Changing a minibinder against the polo box domain of mouse PLK3

The starting design is a 71-residue, three-helix minibinder that sits across the strands of the polo box domain of the mouse serine/threonine-protein kinase PLK3, with its third helix reaching the target's helices. All structures and binding outcomes here are computed, and none has been measured.

Target sequence: LLLQWVKTDQALLMLFSDGTVQVNFYGDHTKLILSGWEPLLVTFVARNRSACTYLASHLRQLGCSPDLRQRLRYALRLLRDQSP

Starting binder: FDLEEMVEDAEETIEELREGRLGDFEPEDVKWMIEQFEGFIEAAQKYSKRQIERMLRRARRAALRKLDGYA

Backbone model:
């Protein structure tokens, strides 16, 4: 169930009742999905709709691409900036 | 917390999505997003303001706790 959203000049961020966050980026038609449940999963969906899913623990241990990291930080900033 | 304001914003967002004013999205993504906003509007008719606020606080806590691990 959608409960909160943020509309920016770059993306639509959506927060769901299970804690899942999805960010749909304008322009490039990509998506970032952060699971609300264990195990913590990060899914990036490219413009061609191909999806790569990562364990959060793997991203922390092995690192992630600069692009993915920037998108994750953007999502966190948007969510933190919202009033409850 | 202003549930009426959120419902109005959800309704406006649906129109923005239908008219392509929010962003440049694929048609199937537009459809999926509209369904999500319709779900919020429906929930606002089913649940009390207090219930929605509680669900939102729980969801935000869960999301923020998990995102801390990425930063």
């Amino acid at each position: 169930l959608l409960l909160q959203w943020v509309k920016t000049d770059q993306a639509l961020l959506m927060l769901f009742s299970d804690g899942t966050v999805q960010v749909n980026f304008y322009g490039d038609h990509t998506k970032l999905i952060l699971s609300g449940w264990e195990p913590l999963l990060v899914t990036f969906v490219a413009r061609n709709r191909s999806a790569c899913t990562y364990l959060a623990s793997h991203l922390r241990q092995l690192g992630c691409s600069p692009d993915l990291r920037q998108r994750l930080r953007y999502a966190l900033r948007l969510l933190r900036d919202q009033s409850p | 917390f202003d549930l009426e304001e959120m419902v109005e914003d959800a309704e406006e967002t649906i129109e923005e999505l239908r008219e392509g004013r929010l962003g440049d999205f694929e048609p199937e993504d537009v459809k999926w997003m509209i369904e999500q906003f319709e779900g919020f509007i429906e929930a606002a008719q089913k649940y009390s303001k207090r219930q929605i606020e509680r669900m939102l606080r729980r969801a935000r806590r869960a999301a923020l706790r998990k995102l801390d691990g990425y930063a």

Binder helices 1 and 2 gather around target Trp5, with acidic side chains nearby pairing with target Lys7, Lys31 and Arg49. Helix 3 runs past target Leu15 toward a hydrophobic patch around target Leu34, Leu40 and Leu76. Residues below are the binder's unless marked as the target's.

We begin with Leu67→Phe in helix 3, where the leucine touches target Leu34 and Leu76. For this variant, we'd expect binding on par with the starting design's, so leucine stays. The ring also reaches target Val42 and Ala56, but the extra contact brings no evident benefit.

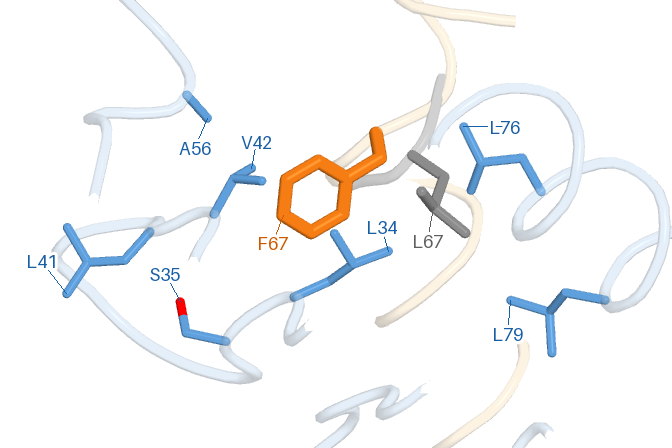
Leu67→Phe near target Leu34, Val42, Ala56 and Leu76, with the old side chain gray, the new one orange and target residues blue. Dashes in these pictures mark polar contacts in a single prediction; some don't hold up in repeat predictions, and the text doesn't count them.

Next is Asp24→Ala/Gly39→Met/Ala59→Phe. Loop residue Asp24 hydrogen-bonds to target His29, Gly39 in helix 2 grazes target Leu1, and Ala59 in helix 3 rests on target Leu15 and Ser17. The variant is predicted to bind worse and is dropped. Ala24 keeps only the backbone hydrogen bond, Met39 adds little, and Phe59 meets target Leu3 and Ser17 through Gly19. The lost side-chain bond or the ring's bulk could be responsible.

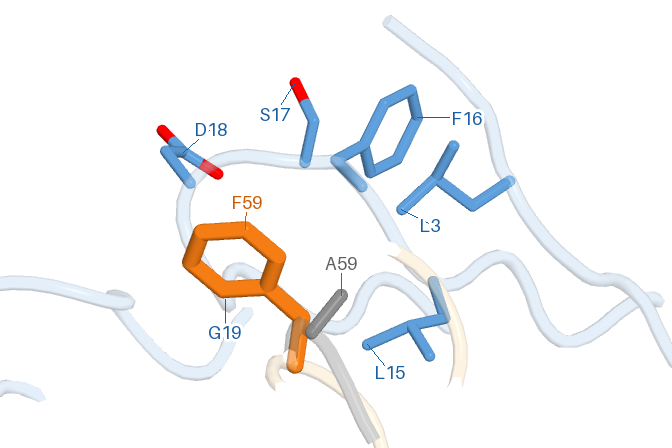
Ala59→Phe beside target Leu3, Leu15, Ser17 and Asp18.

The binder is altered by Thr13→Gln/Arg60→Tyr/Asp68→Tyr. Thr13 in helix 1 hydrogen-bonds to target Lys7. In helix 3, Arg60 bonds to target Gln4 and the backbone of target Leu79 and Gln82, while Asp68 pairs with target Arg80. The modelled grip loosens, so the starting design stands. Tyr60 makes broad contact, but the salt bridge and most of those hydrogen bonds disappear, which may explain the loss.

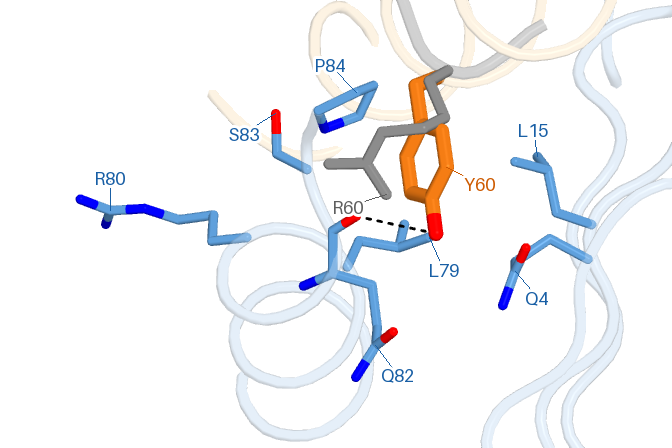
Arg60→Tyr among target Gln4, Leu15, Leu79 and Gln82.

Ala62→Arg/Lys66→Trp/Gly69→Leu all fall in helix 3. Lys66 lies against target Leu40, while Ala62 and Gly69 just brush target Gly19 and Arg60, respectively. We'd expect slightly stronger binding, and this becomes the best design so far. Trp66 spreads over target Leu34, Leu40, Leu41, Val42, Ala56 and Leu76 and hydrogen-bonds to the backbone of target Ser35. The other new side chains make little contact, so the large ring covering a hydrophobic patch is the likeliest contributor, though this design doesn't isolate it.

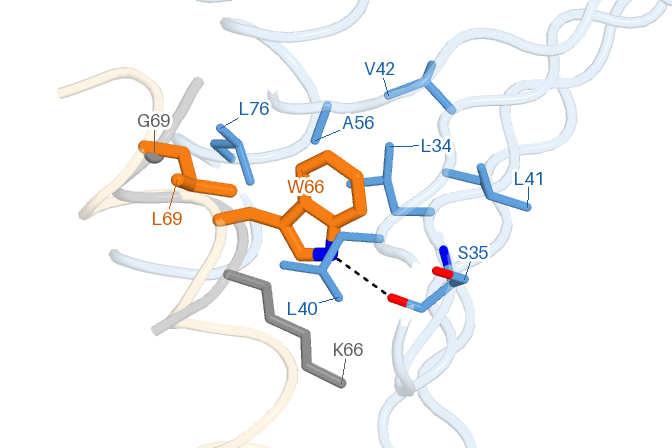
Lys66→Trp and Gly69→Leu with target Leu34, Ser35, Leu40 and Val42.

On that background comes Tyr70→Leu, at the end of helix 3. The tyrosine touches target Leu59, Arg60, Leu72 and Leu76 and bonds to the backbone of target Ala56. The variant is predicted to bind better and is carried forward. Leu70 touches only target Leu72 and Leu76, so added contact at this position can't explain the gain. A compact aliphatic side chain may simply fit more easily next to Trp66.

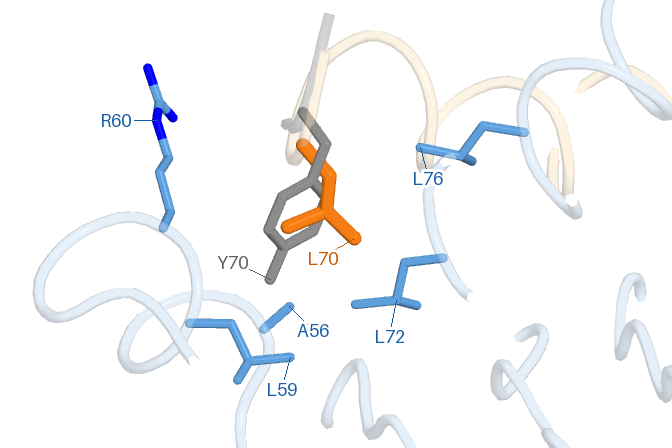
Tyr70→Leu near target Ala56, Arg60, Leu72 and Leu76.

Helix 3 is then altered by Met55→Ile/Ala59→Gly/Arg60→Gln. Met55 touches target Leu3, Ala59 meets target Leu15 and Ser17, and Arg60 bonds to target Gln4 and Leu79. The computed grip stays about as it was, and the changes aren't kept. Ile55 holds the same contact, Gly59 makes only light ones, and Gln60 still bonds to target Gln4, perhaps preserving enough of the interface.

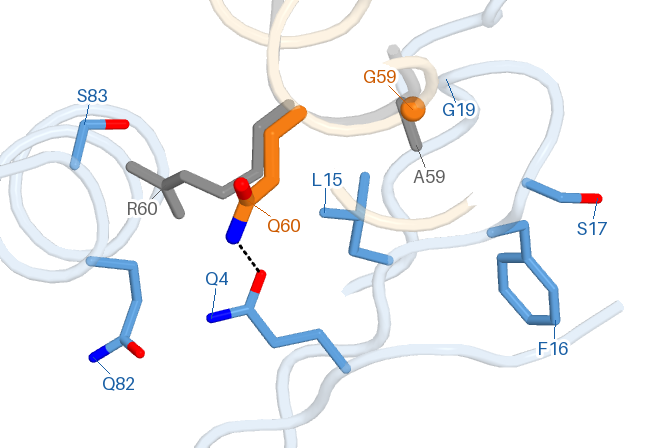
Arg60→Gln and Ala59→Gly with target Gln4, Leu15 and Ser17.

Ala63→Trp replaces a helix 3 residue in faint contact with target Leu15, Gly19, Val21 and Leu79. We'd expect weaker binding than for the best design so far, so alanine stays. Tryptophan engages all of these and more, and bonds to the backbone of target Phe16, but Met6 and Leu56 lose contacts elsewhere. The likely reading is that there is little room here, and the ring shifts the binder.

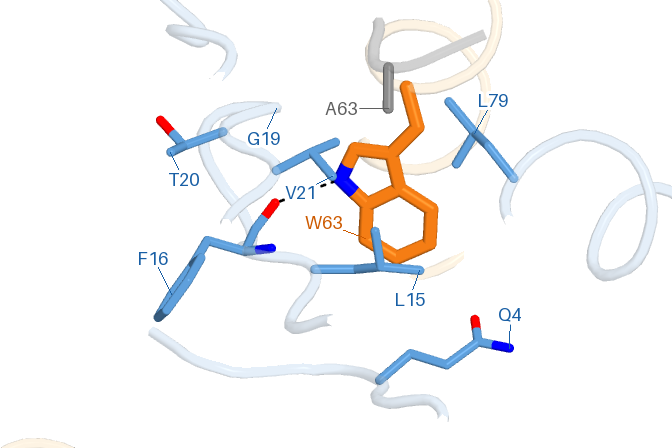
Ala63→Trp among target Leu15, Phe16, Val21 and Leu79.

In Gly39→Glu/Arg60→Lys/Leu69→Ile, the glycine skims target Leu1, the arginine bonds to target Gln4 and Leu79, and the leucine rests on target Leu40. The variant is predicted to bind about as well and isn't adopted. Glu39 stays peripheral, Ile69 keeps its contact and adds a backbone bond to target Arg60, and Lys60 bonds to the backbone of target Gln82 instead. These look like roughly even trades.

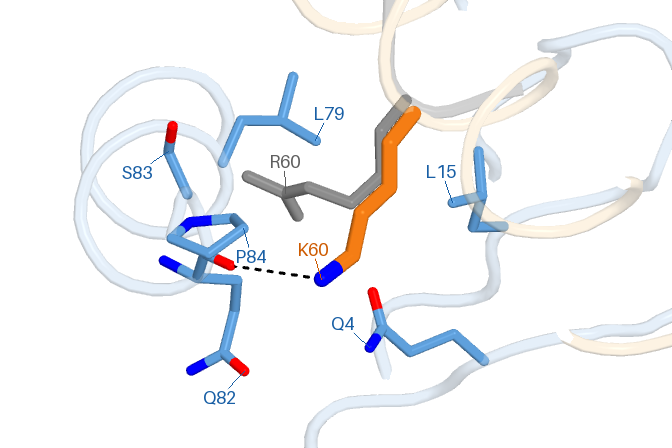
Arg60→Lys near target Gln4, Leu15 and Gln82.

The binder next takes Asp24→Ser/Glu26→Tyr/Ala63→Met. Both loop acids hydrogen-bond to target His29, and Ala63 sits lightly by target Leu15, Val21 and Leu79. Its predicted grip weakens, and the design is set aside. Ser24 and Tyr26 make backbone bonds to target Gly27 and His29, respectively, while Met63 presses on the alanine's neighbours. Arg60 and Leu64 lose contacts, which suggests crowding at 63, though removing the loop's negative charges could matter too.

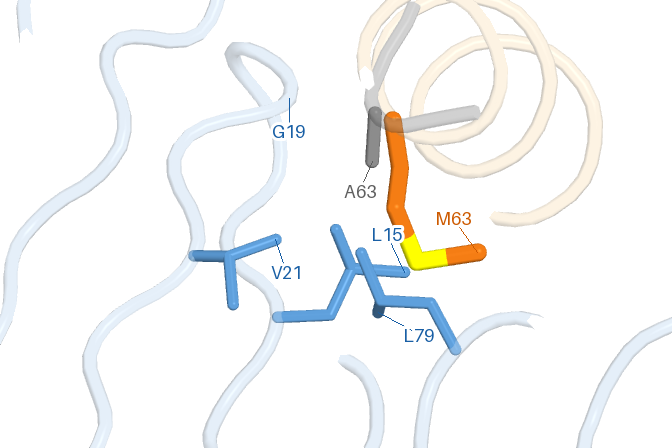
Ala63→Met with target Leu15, Gly19, Val21 and Leu79.

Gly23→Lys/Phe40→Met/Leu70→Met involves a loop glycine close to target Tyr26, a helix 2 ring against target Leu3 and Trp5, and the leucine touching target Leu72 and Leu76. We'd expect weaker binding, so none is kept. Lys23 reaches target Tyr26, Met40 adds target Leu2, and Met70 swaps target Leu72 for target Arg60. Flexible methionines may fit less snugly than the residues they replace, but the effects can't be separated.

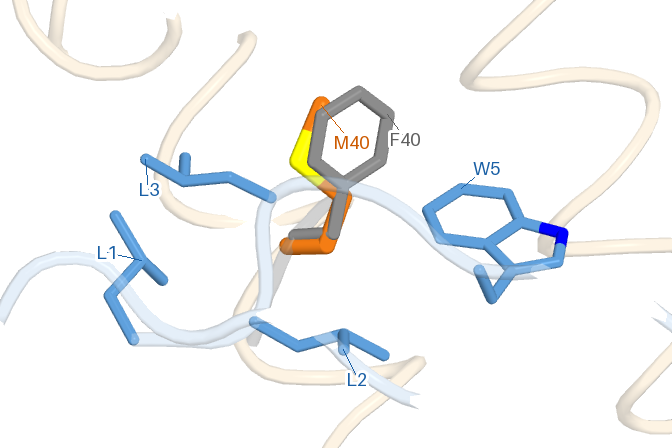
Phe40→Met beside target Leu1, Leu2, Leu3 and Trp5.

Leu70→Gln changes only the residue lying against target Leu72 and Leu76. This variant is predicted to bind far worse, and leucine stays. Gln70 retains just target Leu76, and Met6, Leu64 and Trp66 also lose contacts. The probable cost is a polar amide placed on a hydrophobic surface, with no hydrogen bond to the target to repay its loss of water.

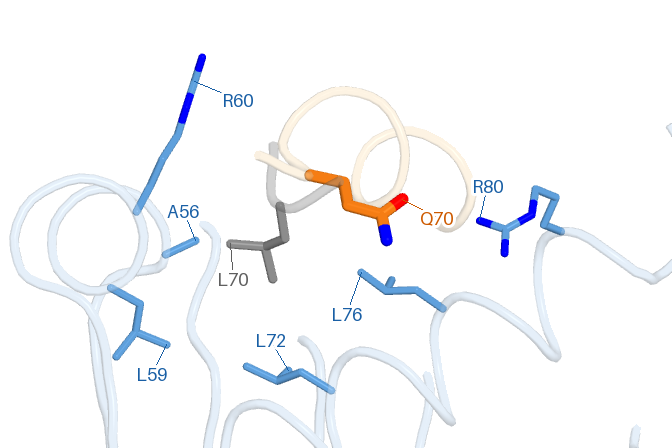
Leu70→Gln near target Leu59, Arg60, Leu72 and Leu76.

The binder is altered by Leu22→Ser/Asp29→Glu/Ala63→Leu. Loop residue Leu22 touches target Lys7 and Tyr26, Asp29 in helix 2 pairs with target Lys31 and Arg49, and Ala63 grazes target Leu15 and Leu79. The modelled grip loosens greatly, and the design is dropped. Ser22 hardly reaches the target, Glu29 keeps only the bridge to target Lys31, and Leu63 presses on both target leucines. Lost packing, a lost charge pair and crowding could all contribute.

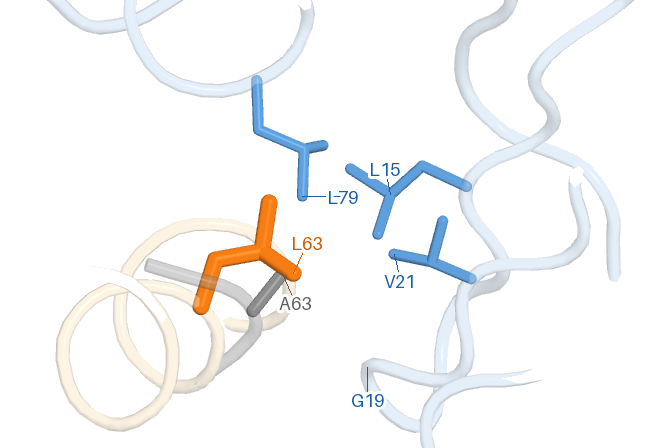
Ala63→Leu among target Leu15, Val21 and Leu79.

Met6→Phe/Phe37→Met/Ala63→Val puts a change in each helix. Met6 touches target Trp5, Phe37 sits among target Leu2, Trp5 and Leu12, and Ala63 lies near target Leu79. We'd expect weaker binding, and the best design so far stands. Phe6 makes only slight contact, Met37 loses target Leu12, and Val63 meets target Leu79 as Leu64 lets go of it. Poorer packing around target Trp5 and extra bulk at 63 are both plausible causes.

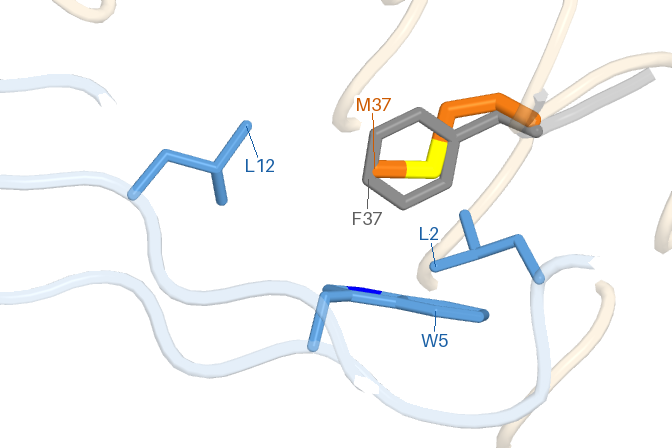
Phe37→Met with target Leu2, Trp5 and Leu12.

Arg62→Ala reverses an earlier change, removing a side chain that now leans on target Gly19. The variant is predicted to bind about as well, and arginine remains. Ala62 only brushes target Gly19 and Gly36, so the arginine seems to add little and probably didn't drive the earlier gain.

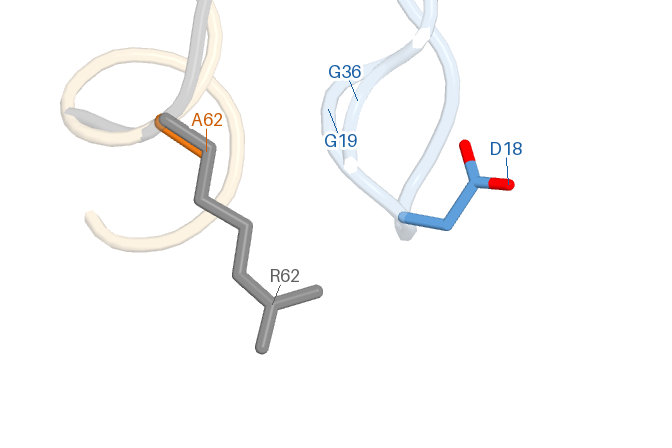
Arg62→Ala beside target Asp18, Gly19 and Gly36.

The binder then takes Asp9→Glu/Glu35→Lys/Arg60→Gln. Asp9 in helix 1 bonds to target Trp5 and pairs with target Lys7, Glu35 in helix 2 has no lasting target contact, and Arg60 bonds to target Gln4 and Leu79. The computed grip tightens slightly, and all three changes are carried forward. Glu9 keeps the bond to target Trp5 but loses the salt bridge, Lys35 makes no steady contact, and Gln60 bonds only to target Gln4. The contacts don't account for this small gain.

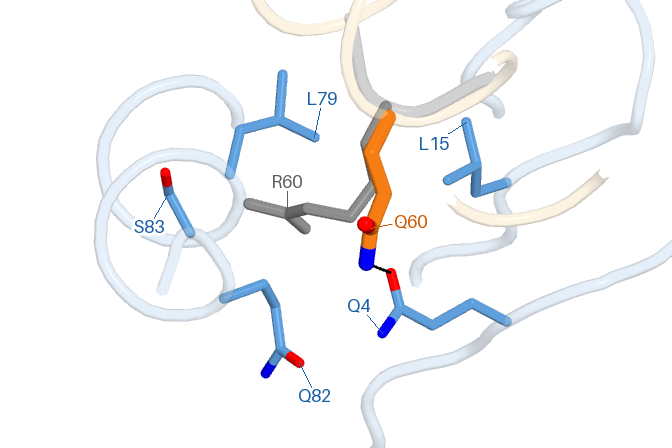
Arg60→Gln near target Gln4, Leu15 and Leu79.

Trp66→Ile replaces the ring that covers target Leu34, Leu40, Leu41, Val42 and Ala56 and bonds to the backbone of target Ser35. We'd expect weaker binding than for the best design so far, so tryptophan stays. Ile66 reaches only target Gly36 and Leu40. Hydrophobicity alone seems insufficient here without the indole's reach or its hydrogen-bond donor.

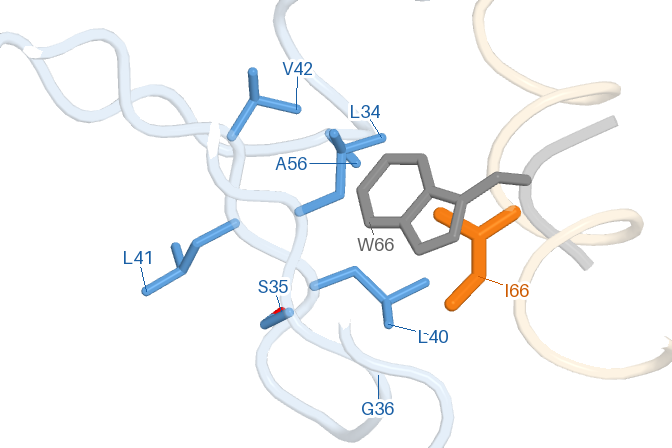
Trp66→Ile with target Leu34, Ser35, Gly36 and Leu40.

In Met33→Asn/Ala59→Val/Ala71→Trp, the helix 2 methionine touches target Leu12, Met14 and Asn24, Ala59 meets target Leu15 and Ser17, and the terminal alanine skims target Leu76 and Arg80. The variant is predicted to bind about as well and isn't kept. Asn33 trades its packing for a hydrogen bond to target Asn24, Val59 adds target Leu3, and Trp71 lies along target Arg73, Leu76, Arg77 and Arg80. Gains and losses may cancel.

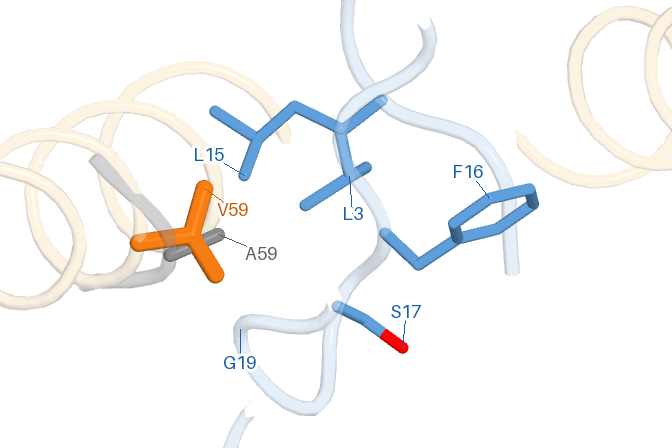
Ala59→Val beside target Leu3, Leu15 and Ser17.

The best design overall carries Asp9→Glu/Glu35→Lys/Arg60→Gln/Ala62→Arg/Lys66→Trp/Gly69→Leu/Tyr70→Leu. It is predicted to bind far better than the starting design, and its interface is modelled with confidence.

Final binder: FDLEEMVEEAEETIEELREGRLGDFEPEDVKWMIKQFEGFIEAAQKYSKRQIERMLRRAQRRALRWLDLLA

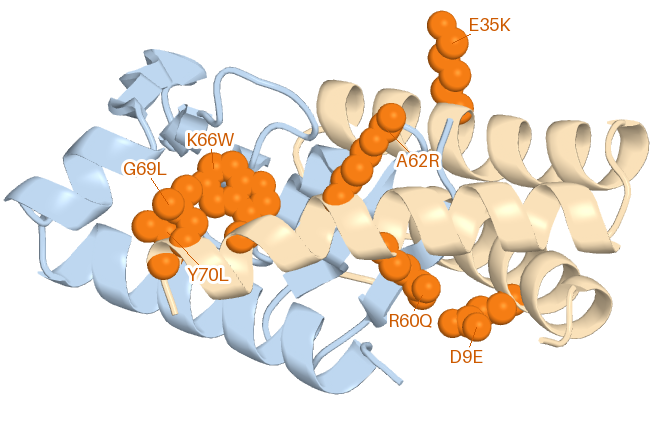
The whole final complex, with the target pale blue, the binder pale orange and side chains that differ from the start as orange spheres.

For this target, the predictions favor a well-fitted hydrophobic end to helix 3. The clearest preferences are tryptophan at binder position 66, covering the patch around target Leu34 and Val42, and leucine at 70, which beats both tyrosine and glutamine. That leucine first sits against target Leu72 and Leu76, although its steady partner in the final model is target Arg60. Position 60 accepts arginine, lysine or glutamine, all flexible hydrogen-bond donors, and 59 accepts small side chains.

Elsewhere, the favored designs keep Met6, Phe37 and Phe40 around target Trp5, Leu22 by target Lys7, Asp24 and Glu26 by target His29, and Asp29 paired with target Lys31 and Arg49. The evidence for these is softer, since they were only changed in combinations. The predictions argue against a polar side chain at 70, a smaller one in place of Trp66, and added bulk at 63. Every design that enlarged Ala63 was predicted to bind worse, though only tryptophan was tried alone, so light contact there shouldn't be taken as room to fill.